# A nanobody at the surface of RraB

The starting design is a 123-residue nanobody that lays its CDR3 loop across the strands of its target, the ribonuclease E inhibitor RraB from the Terrabacteria group, and reaches a neighbouring helix and loops.

Target sequence: MSWLSKVLGGSKKQPSQQAAKGSLDQATLGQLARAGADLGKATDVVNYLYLPDEALAQEAGLELRSAGFAVQVRPAAKGPTWLARANKDMIPTAANIQQMREQFEGLASRLGGEYDGWEAAITR

Starting design: DVQLVESGGGLVQPGGSLRLSCAASGFTISTYTMGWFRQAPGKEREFIGGIVRGGDSTYYAVSVKGRFTISRDNSKNTLYLQMNSLRPEDTAVYYCAASRLFTSKRLEGYDYWGQGTLVTVSS

Predicted complex (target, then binder):
Amino acid sequence: MSWLSKVLGGSKKQPSQQAAKGSLDQATLGQLARAGADLGKATDVVNYLYLPDEALAQEAGLELRSAGFAVQVRPAAKGPTWLARANKDMIPTAANIQQMREQFEGLASRLGGEYDGWEAAITR
Amino acid sequence: DVQLVESGGGLVQPGGSLRLSCAASGFTISTYTMGWFRQAPGKEREFIGGIVRGGDSTYYAVSVKGRFTISRDNSKNTLYLQMNSLRPEDTAVYYCAASRLFTSKRLEGYDYWGQGTLVTVSS
Repeated sequence: MSWLSKVLGGSKKQPSQQAAKGSLDQATLGQLARAGADLGKATDVVNYLYLPDEALAQEAGLELRSAGFAVQVRPAAKGPTWLARANKDMIPTAANIQQMREQFEGLASRLGGEYDGWEAAITR
Repeated sequence: DVQLVESGGGLVQPGGSLRLSCAASGFTISTYTMGWFRQAPGKEREFIGGIVRGGDSTYYAVSVKGRFTISRDNSKNTLYLQMNSLRPEDTAVYYCAASRLFTSKRLEGYDYWGQGTLVTVSS
């Protein structure tokens, strides 16, 4: 029954999205390490969270500031959404990045937004 | 007082080449990821390519890969964009930008911006 096997293993949208995002985070950490980053040292990590309007982006900003992020809220560069750009110094271990992702994805889900991932500076 | 100044824009025929320069002052470009963006008439500003901080690795948008080359001369504190095989759809104002992040393709990842230089590709 090959179509049932595909369908049963094909809860791809939910588990493959999380596995793909975890794989993307690990690939980004690998790129940082190959570029000479010391992943045991704190570095500036920037997160991109998009919300449907300014009020929701400011609400996200308040929560993220409470969690220790510096947050800039501004209109997104593309489209009608609003960006909460949140950064802080943190040690970019896989566990810390996973915890951070869960925080941003949870906030996006609660406020009807989208978490678009993170970028980091290199600290050697 | 950080400044980025683009130059070298102009009119060029399809299939032609043009080299843009971006002179930086107030900071050392080798400590920043440098990027090129462009904005065609009536369109949003788009990323075209960058060169990583602390190295010579370059990365490009699909639309320009193989035709455009980014380099920098750290002794002159200057970023370059060599554009070959130009097409009418490359007509745009070209901007250089600087970021503290390792790599970024997002406008919101760049901290400093030039005022732009116009490139027109027309027969």

All structures and binding outcomes here are computed, not measured in a laboratory. Numbering runs sequentially along each chain, without an antibody scheme.

In CDR3, Leu101 and Phe102 supply hydrophobic contacts, while Ser104 and Arg106 face an acidic patch formed by target Asp116 and Glu119. Binder Leu107 and Glu108 lie by target Ala77, and framework Glu44 rests against target Lys78. Each variant is built on the best design so far, called the working design, and compared with it.

## CDR3 and the acidic patch

R106L replaces a binder arginine that lies against target Tyr48, forms salt bridges with Asp116 and Glu119, and hydrogen-bonds to the Asp116 backbone. The mutation is likely to be highly detrimental to predicted binding. No reliable pose emerges, plausibly because leucine offers the acidic patch neither a charge nor a side-chain hydrogen bond.

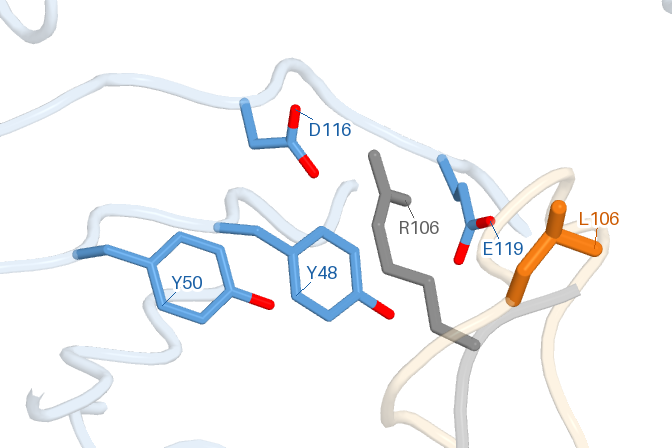
R106L laid onto the earlier pose, with the old side chain gray, the new one orange, and target Tyr48, Tyr50, Asp116 and Glu119 blue. Only one of the repeated predictions is pictured each time, with dashes for its possible hydrogen bonds; the text counts only contacts that most of the models share.

T103G removes a CDR3 side chain that only grazes target Glu119. The predicted effect is strongly favorable for binding, and T103G enters the working design. Gly103 makes no lasting contact, but binder Glu44 gains a hydrogen bond to the backbone of target Gly79. Glycine may let the loop settle more comfortably, although the local contacts do not explain the gain.

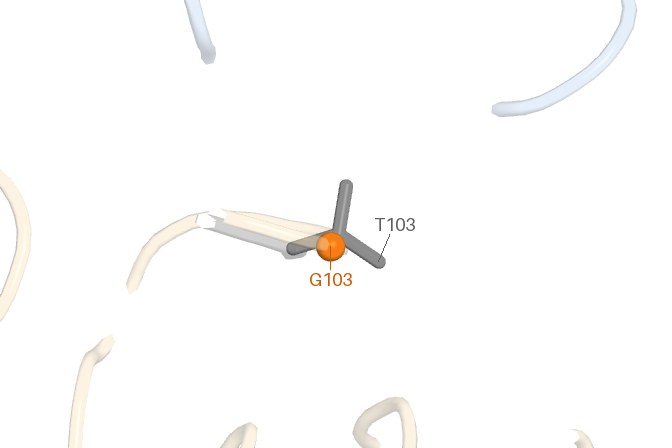
T103G, with no target residue near enough to draw.

S104R puts arginine in place of the binder serine that hydrogen-bonds to target Glu119. The change badly hurts predicted binding. Arg104 does form a salt bridge with Glu119, binder Asp111 gains one with target Arg85, and binder Glu108 adds packing, but Glu44 loses its new hydrogen bond. The longer side chain may shift the loop's seating, so added contacts need not mean a better fit.

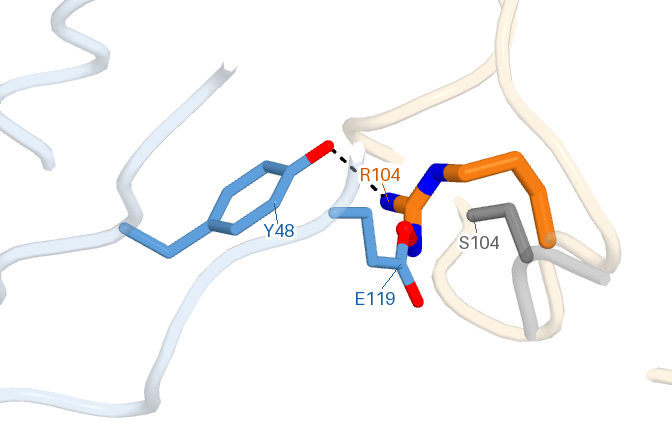
S104R with target Tyr48 and Glu119.

R106L/E108D/G109V changes the binder's Arg106 again, along with two neighbours. Glu108 touches target Ala77 and Leu83 and hydrogen-bonds to the Ala77 backbone and, through its own backbone, to Arg85; Gly109 brushes target Tyr48 and Glu119. The result is predicted to be a much looser binder than the working design. Its placement is uncertain, and since R106L was already damaging alone, the other mutations cannot be judged separately.

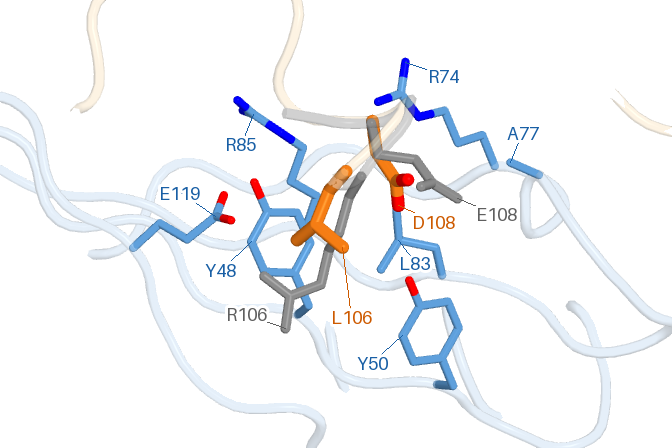
E108D and R106L laid onto the earlier pose, with target Tyr48, Tyr50, Arg74, Ala77, Leu83, Arg85 and Glu119.

## CDR2 and the rim

G54Y adds an aromatic ring in CDR2, where glycine scarcely reaches target Arg124. The change seems to help predicted binding and is carried forward. Tyr54 lies against target Ile122 and Arg124, probably covering surface near the end of the target chain that glycine left open.

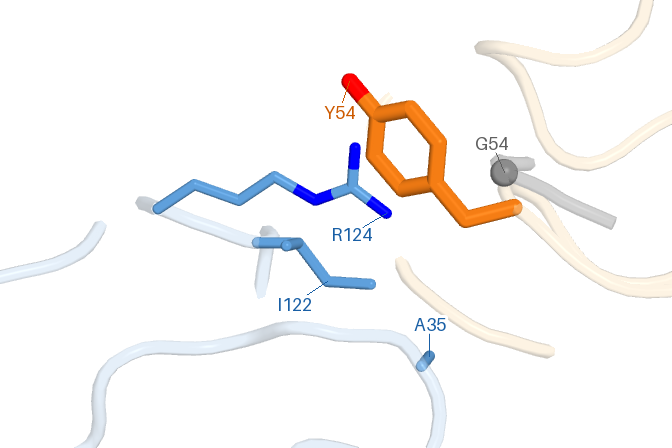
G54Y with target Ala35, Ile122 and Arg124.

R100K exchanges one positive side chain for another at a binder position that skims target Ala120, Ala121 and Ile122. With it, the binder is expected to bind about as before, and the working design keeps Arg100. Lysine makes the same faint contacts, suggesting that little here depends on the difference.

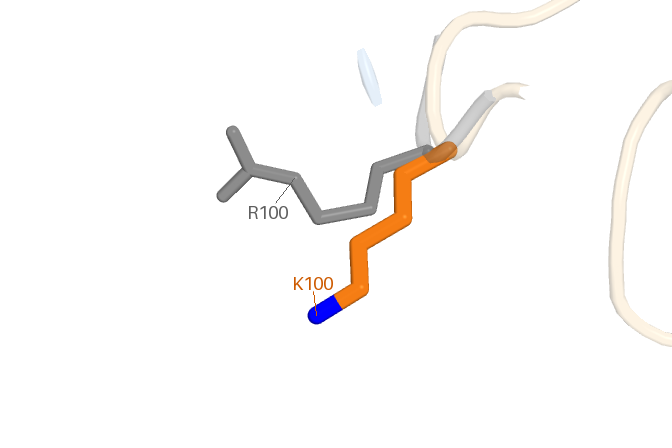
R100K, with no target residue within drawing range.

S30G/S99T/L107V alters two binder serines, in CDR1 and CDR3, that have no persistent target contact, and shortens the leucine resting on target Ala77. The combination is likely beneficial for predicted binding, and all three mutations join the working design. Val107 still touches Ala77, while Gly30 and Thr99 gain no steady partner. The contacts do not explain the improvement, and no single mutation can take the credit.

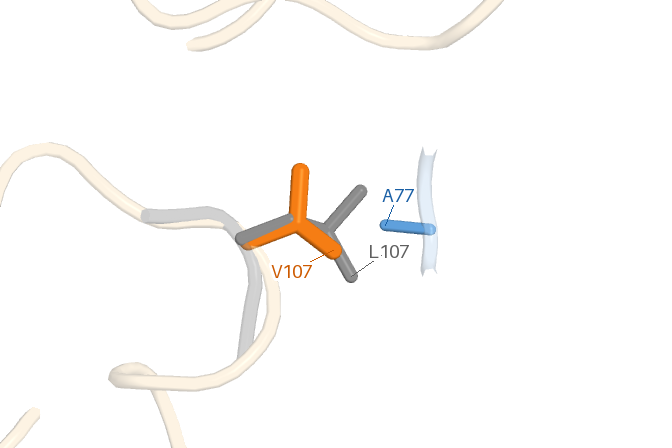
L107V with target Ala77.

## The face of the strands

G109R introduces a long, charged side chain where the binder's glycine lightly touches target Tyr48, Arg85 and Glu119. The computed effect is strongly unfavorable for binding, and the nanobody has no dependable pose. Crowding, or the loss of a backbone shape that glycine allows, would fit both this result and the earlier variant containing G109V.

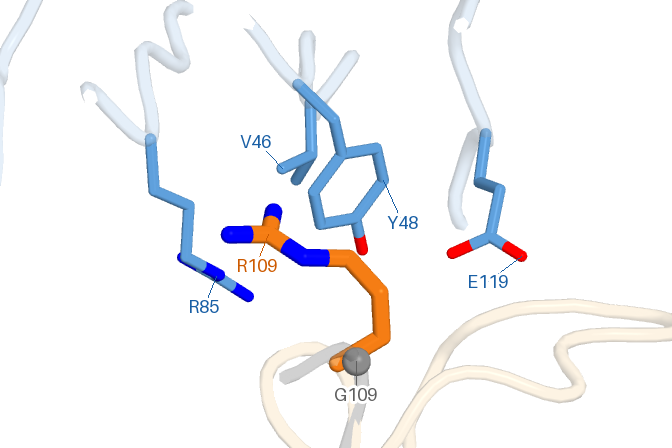
G109R laid onto the earlier pose, with target Val46, Tyr48, Arg85 and Glu119.

L101K places a charge where the binder's leucine nestles against target Val46, Glu119 and Ala120. The change sharply hurts modelled binding. Lysine keeps those contacts and forms a salt bridge with target Asp44, but it also comes close to the positive target Arg85. Repulsion and the cost of partly burying a charge probably outweigh the new pairing.

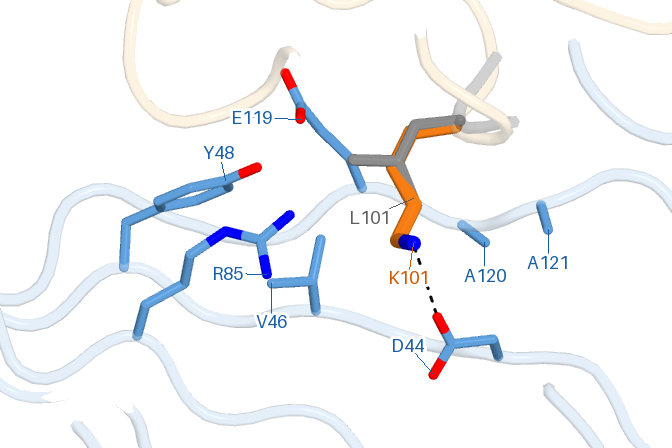
L101K with target Asp44, Val46, Tyr48, Arg85, Glu119, Ala120 and Ala121.

E108W replaces the binder glutamate that now sits against target Tyr48, Ala77 and Leu83, with its hydrogen bonds to Ala77 and Arg85 intact. This variant is predicted to be a far looser binder than the working design. It cannot be placed with confidence. Tryptophan is presumably too bulky, and it cannot accept a hydrogen bond from the target backbone as glutamate does.

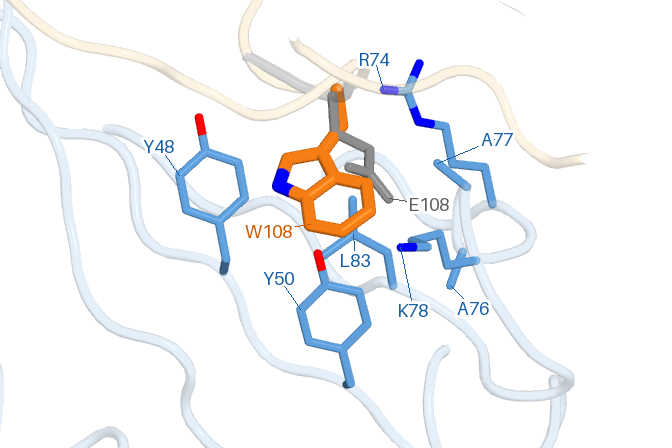
E108W laid onto the earlier pose, with target Tyr48, Tyr50, Arg74, Ala76, Ala77, Lys78 and Leu83.

## From the helix to the acidic patch

Y54W/F102M/R106Y changes binder Tyr54 beside target Arg124, binder Arg106 at the acidic patch, and binder Phe102, which fits against target Gln31, Leu32, Ala35 and Ile122 and shares a backbone hydrogen bond with Ala120. The combination seems to hurt predicted binding greatly. Trp54 touches Ile122 and Arg124, and Met102 preserves the phenylalanine's contacts. Tyr106 hydrogen-bonds to target Asp116 but forms no salt bridges, a plausible cost that this variant does not isolate.

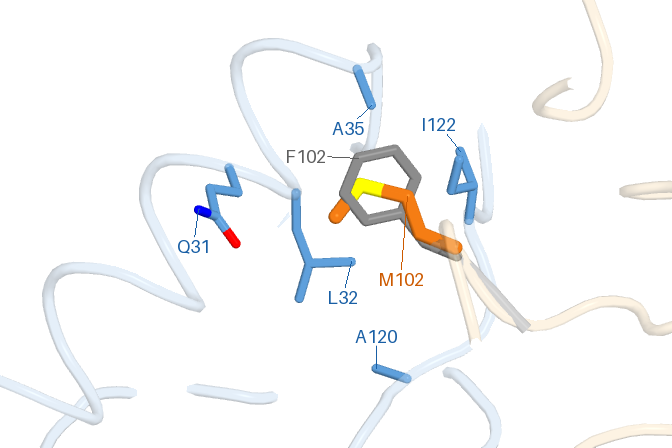
F102M with target Gln31, Leu32, Ala35, Ala120 and Ile122.

R106G strips away the binder side chain that leans on target Tyr48 and pairs with Asp116 and Glu119. With it, the binder is predicted to bind less avidly. Gly106 holds no steady contact, and a new salt bridge between binder Glu108 and target Arg74 apparently fails to compensate.

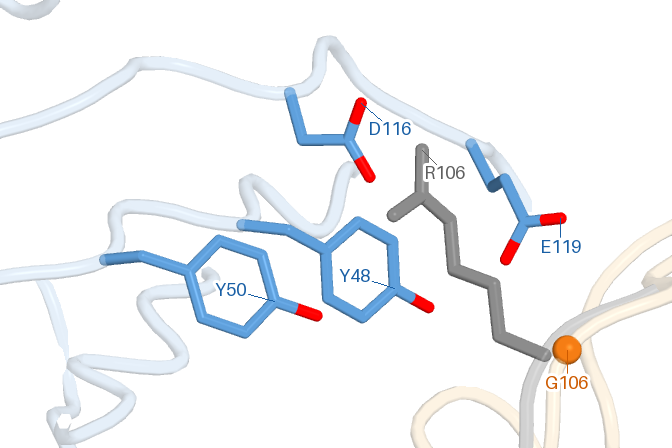
R106G with target Tyr48, Tyr50, Asp116 and Glu119.

R106Y, now alone, puts a ring in place of that same salt-bridging arginine. It is likely detrimental to predicted binding, though less so than Y54W/F102M/R106Y. Tyr106 contacts target Tyr48, Asp116 and Glu119 and hydrogen-bonds to Asp116. Binder Lys105 gains a backbone hydrogen bond to Glu119, while binder Leu101 loses contact with it. Leucine, glycine and tyrosine all fall short at position 106, suggesting that the positive charge matters.

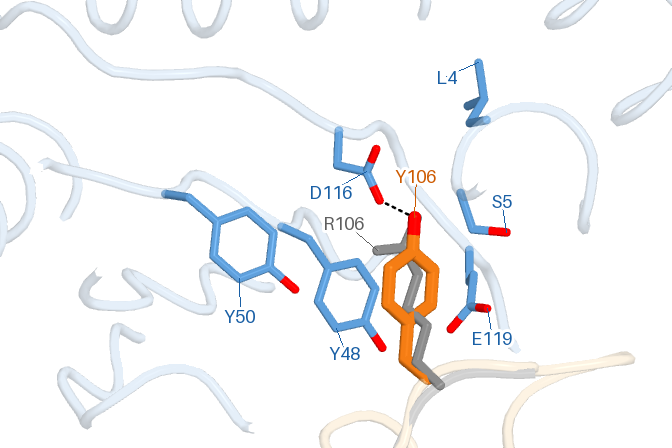
R106Y with target Leu4, Ser5, Tyr48, Tyr50, Asp116 and Glu119.

Y54H/F102L/R106N puts smaller side chains at the binder's contacts with target Arg124, the helix and the acidic patch. The predicted effect is very unfavorable for binding. Leu102 retains the helix contacts, but His54 and Asn106 hardly reach the target. Binder Val107 leaves target Ala77, and binder Glu108 pairs with target Arg74. Losing the arginine probably contributes, although the mutations' shares are unknown.

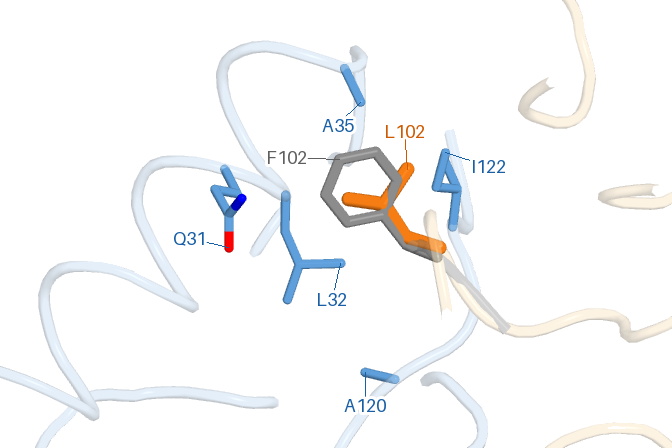
F102L with target Gln31, Leu32, Ala35, Ala120 and Ile122.

## The target's flanking loops

E108R reverses the charge of the binder residue that hydrogen-bonds to the target's Ala77 backbone and touches Tyr48 and Leu83. The change severely hurts predicted binding. The nanobody adopts a different pose, with Arg108 against target Tyr50 and salt-bridged to Glu114 and Asp116. Together with E108W, this suggests that the original seating depends on glutamate's size and its ability to accept a hydrogen bond.

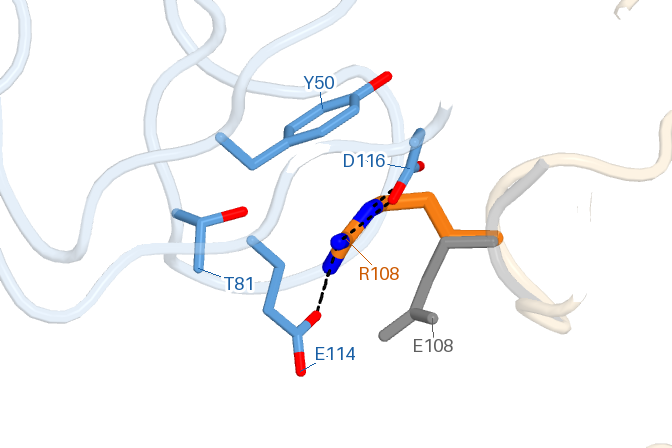
E108R, with the old binder laid onto the new pose beside target Tyr50, Thr81, Glu114 and Asp116.

R53W replaces a CDR2 arginine in glancing contact with target Ala121 and Ile122. The variant is predicted to be about as tight a binder as the working design, and it is not carried forward. Trp53 settles on Ile122 and binder Tyr54 reaches target Ala35, but binder Phe102 loses target Gln31, so the gains and the loss may cancel.

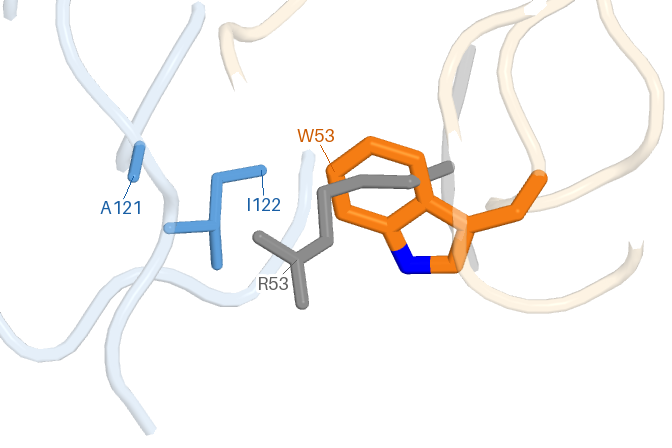
R53W with target Ala121 and Ile122.

## The whole interface

The best design carries S30G/G54Y/S99T/T103G/L107V. It is predicted to bind far better than the starting design, with a confidently modelled interface.

Final design: DVQLVESGGGLVQPGGSLRLSCAASGFTIGTYTMGWFRQAPGKEREFIGGIVRYGDSTYYAVSVKGRFTISRDNSKNTLYLQMNSLRPEDTAVYYCAATRLFGSKRVEGYDYWGQGTLVTVSS

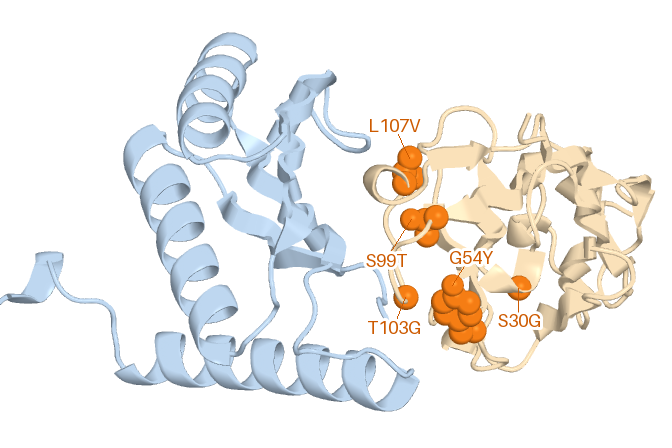
The final complex, with the target pale blue, the binder pale orange and the side chains that differ from the start as orange spheres.

The predictions favor a binder whose CDR3 carries the interface. Its hydrophobic part is Leu101 on target Val46 and Ala120, and Phe102 between the target's helix and Ile122, although alternatives to Phe102 appear only in combinations. Its polar part is a small hydrogen-bonding serine at 104, arginine at 106 for target Asp116 and Glu119, and glutamate at 108 for the target's Ala77 backbone. Framework Glu44 adds contacts with target Lys78 and Gly79.

Around this core, the predictions favor glycine at binder positions 103 and 109, tyrosine at 54, and Gly30, Thr99 and Val107 as a set. They disfavor removing Arg106, putting a positive charge at 101, or placing large side chains at 104, 108 or 109, even when the replacement makes a new salt bridge.